Mutational analysis of a minibinder against the chemotaxis protein CheW

The target was CheW from Burkholderiaceae, an adaptor protein of bacterial chemotaxis. The sequence used, possibly a single domain, was: MLFVQFTLDQDRYVLDSSQIERVLPLAPLKVMPGVPAWVAGIFEYEGAPVPVIDLAALALGRRSHERLSTRLALVYYPHKSSTGVEPRRLGILLERATRTLSLDASAFGHAGVEATDARYLGPIARDAEGLVQWVRIEHVLPAPVQAQLFAESAA

The site combined β-strand residues with neighbouring loops, presenting hydrophobic side chains among charged ones. The starting design was a 71-residue minibinder: MKDRIVKVRYKLFNLKDKLIYEGEIEMSEEEYKEMLEDGDYFASPAFKEIWNLLQKGEGGETLDIELEEIK

Here is the predicted structure of the unmutated complex.
Amino acid sequence: MLFVQFTLDQDRYVLDSSQIERVLPLAPLKVMPGVPAWVAGIFEYEGAPVPVIDLAALALGRRSHERLSTRLALVYYPHKSSTGVEPRRLGILLERATRTLSLDASAFGHAGVEATDARYLGPIARDAEGLVQWVRIEHVLPAPVQAQLFAESAA
Amino acid sequence: MKDRIVKVRYKLFNLKDKLIYEGEIEMSEEEYKEMLEDGDYFASPAFKEIWNLLQKGEGGETLDIELEEIK
């Protein structure tokens, strides 16, 4: 499998590249009131608003640095709606997201930690540079936040 | 202090490791070192120029940037 590697402080993480529509540079974001602080805002993509979350803010409580290596990953989020699961565009700010990593899914093992408030932290693998942890996109948004970002059309 | 000006070759690659842009840019030696160390240097003219290339969206996705000084 091909992954996009990023970091949170000194620790390495990966996203499944098959869930990524595009990797974009930073874009100006419009502030979205009434959402958690780790929701960075909204930007316009192909004529539609797309919500953006900041993974450093979610995981570490600090905003992502505006560095050359910081990227906006446009992903397919598997949103549950009244008619089933449908992909919705979600932006994720990722620091130092400039490299890919090829690993088999079988290289990942259990982290041995089950934290209810960090369910997006998945299994861990090892490579020549050390440990890398798989971030599971389907677990980054709590259900109330999904509802705020992807309002149901039936409401 | 006078900063040395270095000529730098840049290469921009997409998620699939395809070269999408290539060119040359002049910058101060300090700017070049900051970019190699991934510094928070948005005020730099050279950084703003490269950042603008990233934002133009041709080919849509820029993951990797390679920089090499031209001697």
């Amino acid at each position: 499998m091909l992954f996009v590697q990023f970091t949170l402080d000194q620790d390495r993480y990966v996203l499944d590249s098959s869930q990524i529509e595009r990797v974009l540079p930073l874009a100006p974001l419009k502030v979205m009131p009434g959402v958690p602080a780790w929701v960075a805002g909204i930007f316009e993509y192909e004529g539609a608003p797309v919500p953006v979350i900041d993974l450093a803010a979610l995981a570490l409580g600090r905003r992502s640095h505006e560095r050359l290596s910081t990227r906006l990953a446009l992903v397919y989020y598997p949103h549950k709606s009244s008619t089933g699961v449908e992909p919705r565009r979600l932006g994720i700010l990722l620091e130092r997201a400039t490299r890919t990593l090829s690993l088999d899914a079988s290289a990942f093992g259990h982290a041995g930690v089950e934290a209810t408030d960090a369910r997006y932290l998945g299994p861990i693998a090892r490579d020549a540079e050390g440990l890398v942890q798989w971030v599971r996109i389907e677990h980054v948004l709590p259900a109330p936040v999904q509802a705020q970002l992807f309002a149901e059309s039936a409401a | 202090m006078k900063d040395r000006i270095v000529k730098v070759r840049y290469k921009l690659f997409n998620l699939k490791d395809k070269l999408i842009y290539e060119g040359e840019i002049e910058m101060s030696e300090e700017e070049y070192k900051e970019m190699l160390e991934d510094g928070d240097y948005f005020a730099s003219p050279a950084f703003k120029e490269i950042w603008n290339l990233l934002q133009k969206g041709e080919g849509g996705e820029t993951l990797d940037i390679e920089l090499e000084e031209i001697k």

The binder's second helix lay against target P25, L26 and L68, its third strand reached target V23, L68, R71, T98 and R99, and its loops supplied further contacts. All structures and effects on binding came from computational prediction and were not measured. Each step mutated the parent sequence, meaning the best binder up to that point.

Step 1. L15->Q changed a binder loop residue that rested on target V23. Per the model, it probably impaired recognition of the target severely, and it was discarded. No reliable bound arrangement emerged, possibly because a polar amide was a poor partner for the hydrophobic valine.

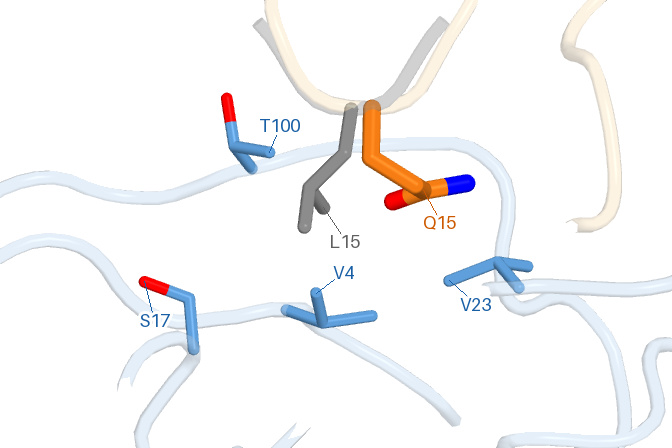
L15->Q near target V4, S17, V23 and T100, with the old side chain gray, the new one orange and target residues blue. Each close-up shows one of several predicted models, with close polar atoms joined by dashes; only those that persist from model to model count as bonds in the text.

Step 2. G57->A added a methyl group at a loop position without steady target contact. According to the prediction, this made the binder worse at holding the target, so glycine stayed. The variant's placement was uncertain and no direct contact explained the loss, although glycine may have allowed a backbone conformation less accessible to alanine.

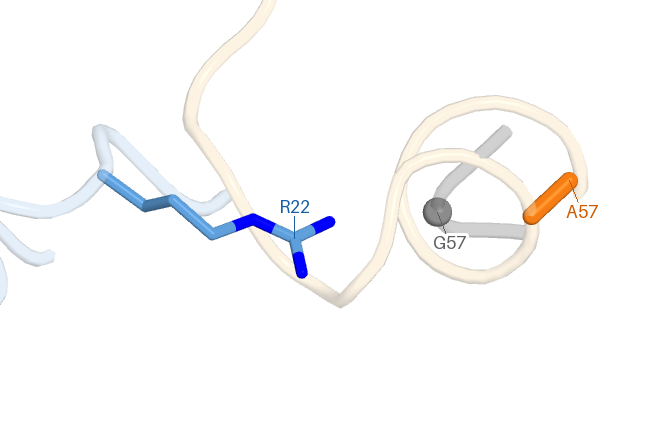
G57->A, shown with target R22.

Step 3. D38->V/G39->L/D40->M made a stretch of loop hydrophobic. Binder D38 had contacted target R67 and hydrogen-bonded to the side chain and backbone of target S69, while G39 and D40 grazed target R67, and D40 also target E66. With these mutations present, the predicted hold loosened greatly, and they were dropped. The complex could not be modelled confidently. Lost hydrogen bonds or lost glycine flexibility could have contributed.

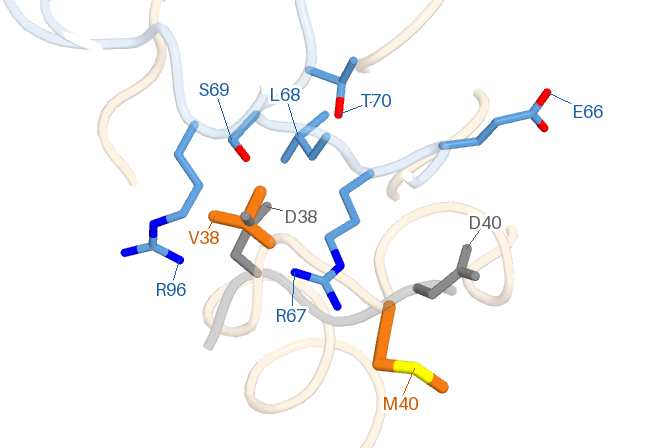
D38->V and D40->M beside target E66 to T70 and R96.

Step 4. D38->Y/F42->W/E61->V altered three loop contacts: D38 with target R67 and S69, F42 with target L26 and E66, and E61 with target V23. The variant behaved in the model as a compromised binder and was not kept. Its position was unresolved, and crowding by the larger rings was only one possible cause.

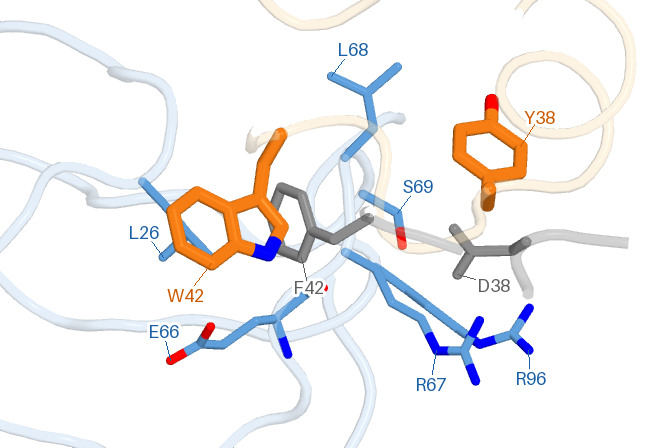
D38->Y and F42->W with target L26 and E66 to S69.

Step 5. F47->Y/I50->M/L63->V changed the second helix and third strand. Binder F47 had leaned on target L68, I50 had no steady partner, and L63 lay against target V23, T98 and R99 while its backbone hydrogen-bonded to target R71. Per the model, the combination probably weakened recognition sharply, and the parent sequence stood. No dependable interface was obtained. Valine may have been too short to replace leucine, but its effect was not isolated.

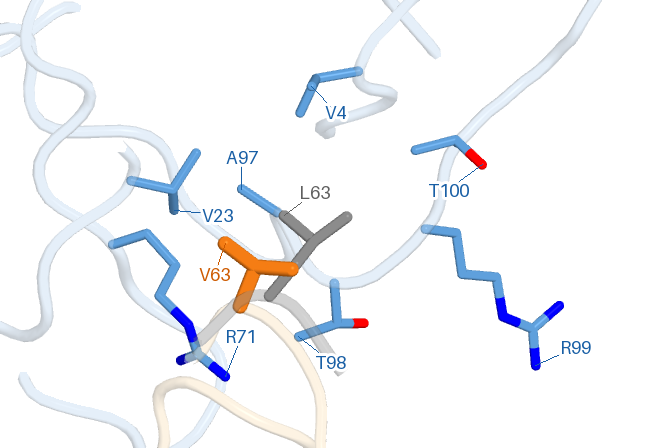
L63->V among target V23, R71 and A97 to T100.

Step 6. L15->M/I50->F/L63->A replaced both binder leucines that touched target V23, along with the non-contacting I50. The prediction made this binder worse at holding the target, and it was set aside. It had no well-defined placement, perhaps because alanine left empty space that the other mutations could not fully offset.

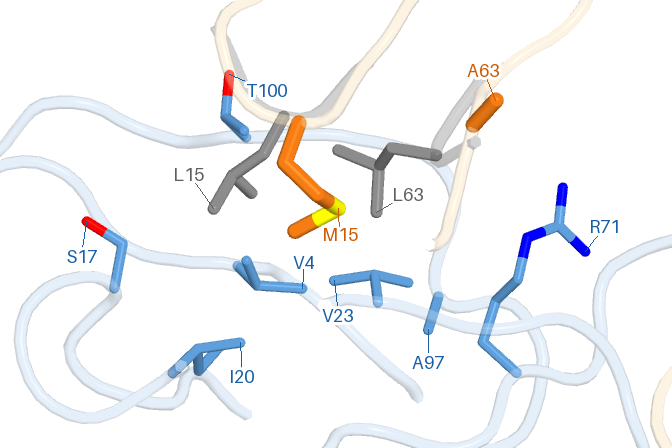
L63->A and L15->M near target V4, V23, R71 and A97.

Step 7. L63->A alone shortened the side chain lying against target V23, T98 and R99. The computed hold loosened greatly, and leucine was retained. Although no trustworthy complex resulted, the comparison implicated side-chain packing, since alanine could in principle still make the backbone hydrogen bond. The milder loss in step 6 hinted at some compensation by the other mutations there.

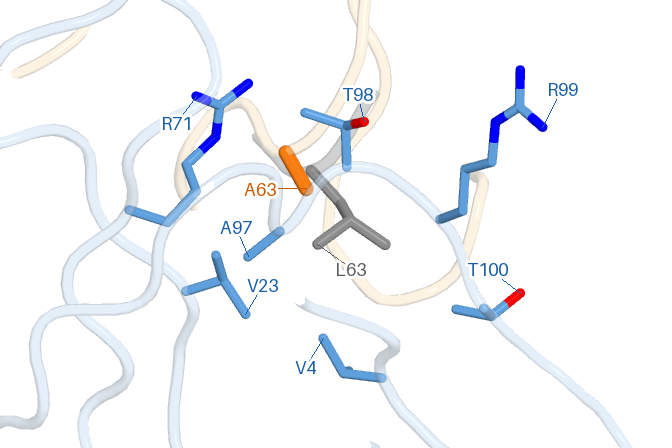
L63->A facing target V23, R71, T98 and R99.

Step 8. L15->K/F42->W/L63->T placed polar residues at the two leucine positions beside target V23 and enlarged the ring touching target L26 and E66. The variant was modelled as a severely compromised binder and was rejected. Its contacts could not be assigned, but the result agreed with steps 1 and 7 in suggesting a need for sizeable hydrophobic side chains around target V23.

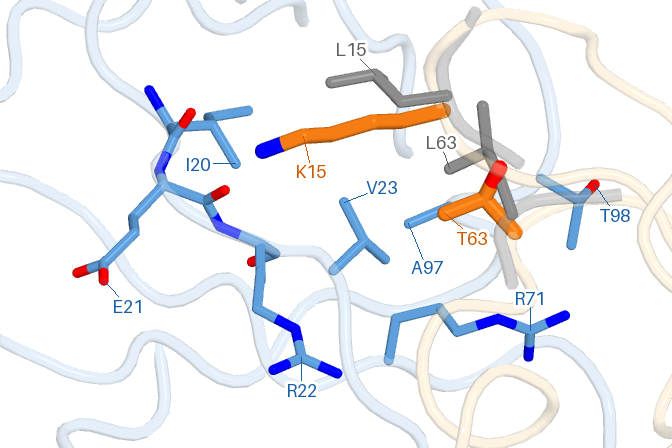
L63->T and L15->K with target I20 to V23, R71 and T98.

Step 9. L15->H/W51->V/L63->D changed the same leucines and the helical tryptophan that rested on target L26. Per the model, recognition was probably impaired, so the parent sequence remained. No convincing bound structure was found. Placing a carboxylate against a hydrophobic surface and removing a broad aromatic contact were both plausible costs.

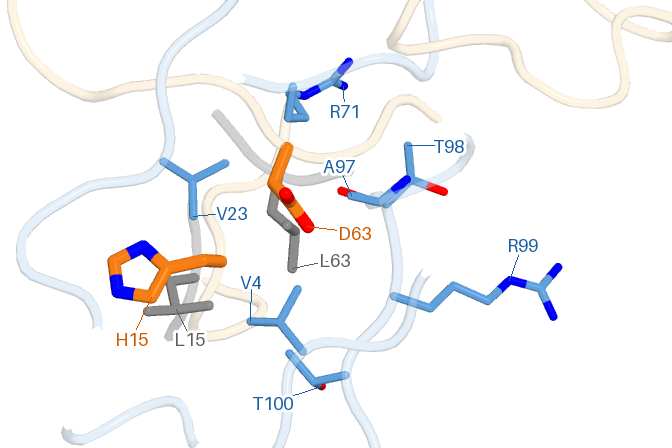
L63->D and L15->H near target V4, V23, R71 and R99.

Step 10. E58->I replaced an acidic loop residue that had no persistent target contact. According to the prediction, the binder became worse at holding the target, and the mutation was abandoned. The bound arrangement was uncertain, and the contacts offered no explanation.

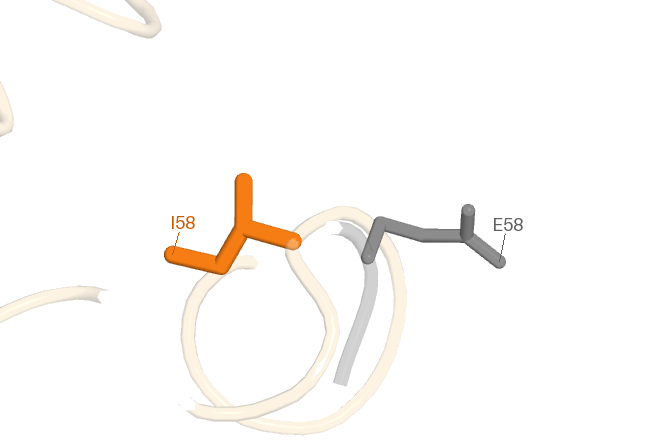
E58->I, with no target residue near enough to be drawn.

Step 11. D38->V alone removed the carboxylate that lay against target R67 and hydrogen-bonded to target S69. With valine present, the expected hold loosened, and aspartate was kept. The variant could not be placed reliably, plausibly because a valine side chain cannot accept hydrogen bonds. The larger loss in step 3 suggested an additional cost from mutating binder G39, D40 or both.

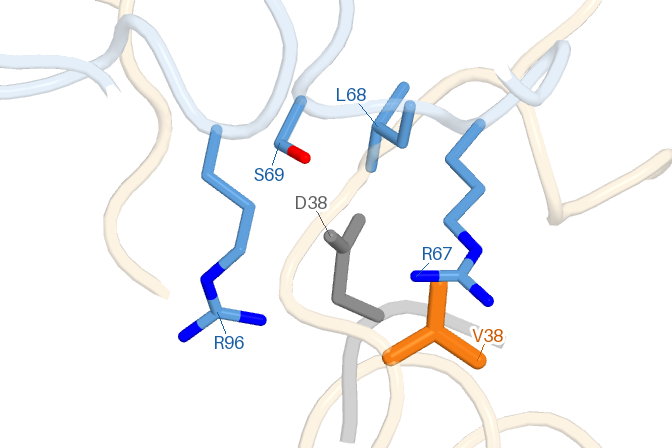
D38->V beside target R67, L68, S69 and R96.

Step 12. E61->N put a shorter, neutral side chain at a loop position touching target V23. The variant behaved in the prediction as an improved binder and became the parent sequence. Binder N61 lay against target R22 and hydrogen-bonded to the backbone of target V23, while binder L15 gained contact with target I20. The amide, able to donate as well as accept hydrogen bonds, probably suited the strand's exposed backbone better than glutamate had.

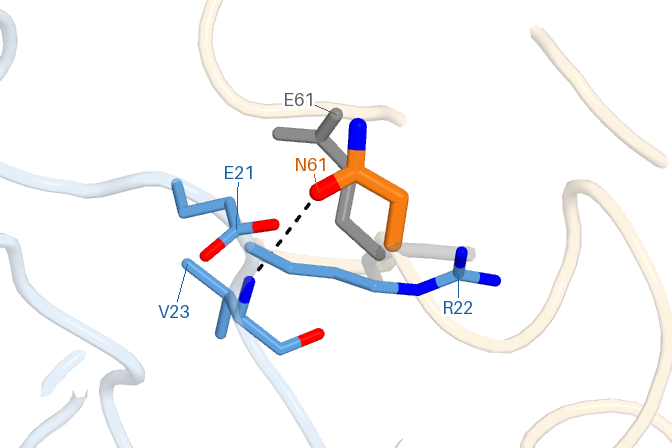
E61->N alongside target E21, R22 and V23.

Step 13. Y41->D/G60->S/N61->D altered two loops. Binder Y41 had pressed against target L26, R67 and L68, G60 had skimmed target R22 to L24, and N61 made the contacts just described. Per the model, the set probably impaired recognition, and it was not carried forward. Binder S60 hydrogen-bonded to target R22, but D41 had no steady contact, D61 lost the bond to target V23, and contacts around binder D38 shifted. The missing aromatic packing and backbone bond probably outweighed the gains.

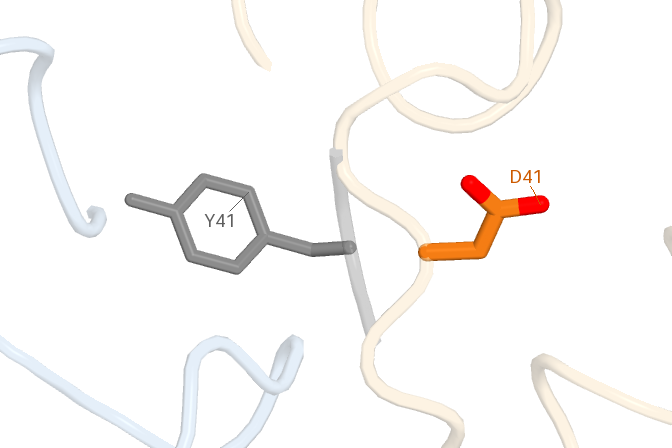
Y41->D, with no target residue close enough to be shown.

Step 14. M1->N/F47->Y/G60->T changed the non-contacting first residue, the helical phenylalanine on target L68, and the glycine skimming target R22 to L24. According to the prediction, the binder became far better at holding the target, and all three mutations entered the parent sequence. Binder T60 settled against target R22 and L24, Y47 only brushed target P28, and N1 had no steady partner. Binder L15 and F42 gained target V4 and A27 respectively, although binder W51 lost target P25 and binder D40 approached the like-charged target E66. Added packing by threonine was a plausible but unisolated contributor. F47->Y, also present in step 5, was evidently tolerated in this setting.

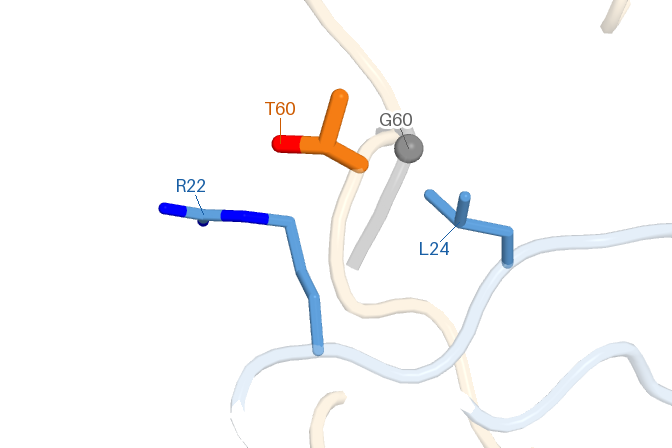
G60->T against target R22 and L24.

Step 15. Y41->F/A46->L/D64->Y removed a hydroxyl from the ring touching target L26, R67 and L68, and enlarged two peripheral residues, A46 near target L68 and D64 near target R71 and T98. With these mutations, the predicted hold tightened greatly, giving a new parent sequence. Binder F41 contacted target P25, L26 and L68 and kept its backbone hydrogen bond with target E66, while L46 and Y64 remained marginal. Binder W51 exchanged target P28 for P25 and L26, hydrogen-bonding to the latter's backbone. Binder T60 lost target L24, and N61 lost a backbone-to-backbone bond with target V23. Better seating of the aromatic rings around target P25 and L26 may have explained the gain, though no single mutation could be credited.

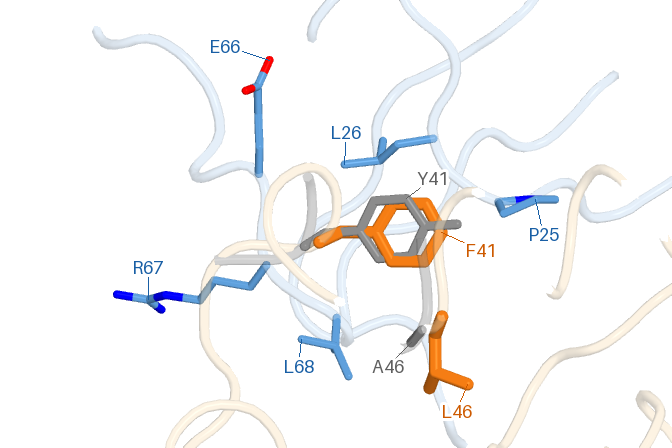
Y41->F and A46->L with target P25, L26 and E66 to L68.

Step 16. F41->I substituted a branched aliphatic side chain for the ring on target P25, L26 and L68. The variant behaved computationally as a compromised binder, so phenylalanine stayed. Binder I41 kept the backbone bond and touched target L26 and E66 to L68, but not P25. Despite new hydrogen bonds elsewhere, binder Y47 and W51 lost their packing against target P28 and L26 respectively. Hydrophobicity alone seemed insufficient, and the ring may have helped position its aromatic neighbours.

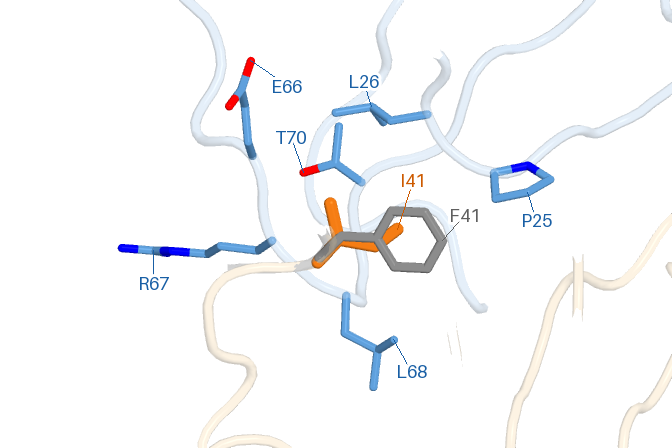
F41->I among target P25, L26, E66 to L68 and T70.

Step 17. L12->F/L15->I/A43->G changed the leucine resting on target V4 and V23, together with two residues lacking steady target contact. Per the model, recognition was probably impaired, and the parent sequence was retained. Binder I15 kept both contacts and added target L2, but binder Y47, W51 and T60 lost packing against target P28, L26 and R22 respectively. Any of the mutations might have shifted the binder enough to outweigh the local gain.

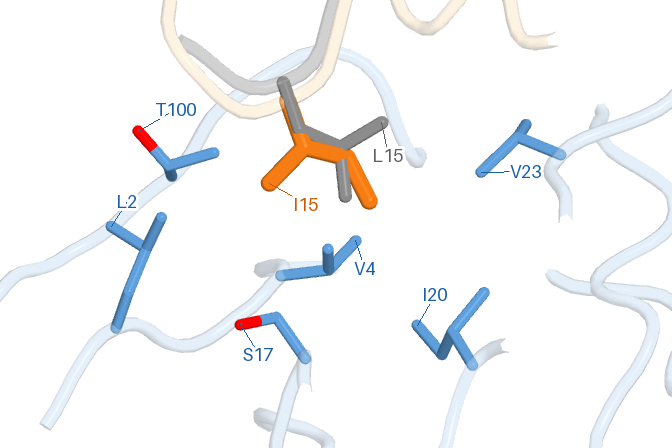
L15->I near target L2, V4, I20 and V23.

The best design arose in step 15, carried M1->N/Y41->F/A46->L/F47->Y/G60->T/E61->N/D64->Y, and was predicted to bind far better than the start, with a confidently modelled interface. Its sequence was: NKDRIVKVRYKLFNLKDKLIYEGEIEMSEEEYKEMLEDGDFFASPLYKEIWNLLQKGEGTNTLYIELEEIK

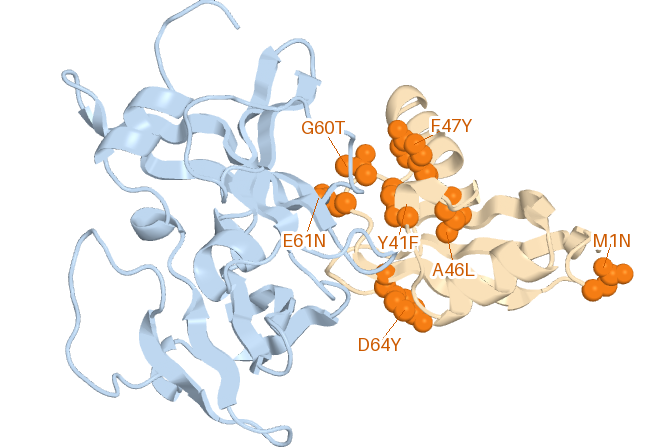
The final complex, with the target pale blue, the binder pale orange and side chains differing from the start as orange spheres.

Overall, the predictions favored hydrophobic packing in two areas. Binder L15 covered target V4 and V23, and binder L63 lay along target A97 to R99, with leucine preferred at both. Binder F41, F42, Y47 and W51 formed an aromatic group over target P25 to P28, supported by I50 and L54, while binder M35 and F41 met target L68. At the margins, the predictions favored short polar side chains: binder D38 bonding to target L68 and S69, N61 bonding to the backbone of target V23 and, less certainly, T60 resting on target R22. They argued against a polar residue at binder position 15, truncation at 63, valine at 38 and loss of the ring at 41, and for leaving binder G57 and E58 alone despite their lack of steady target contact.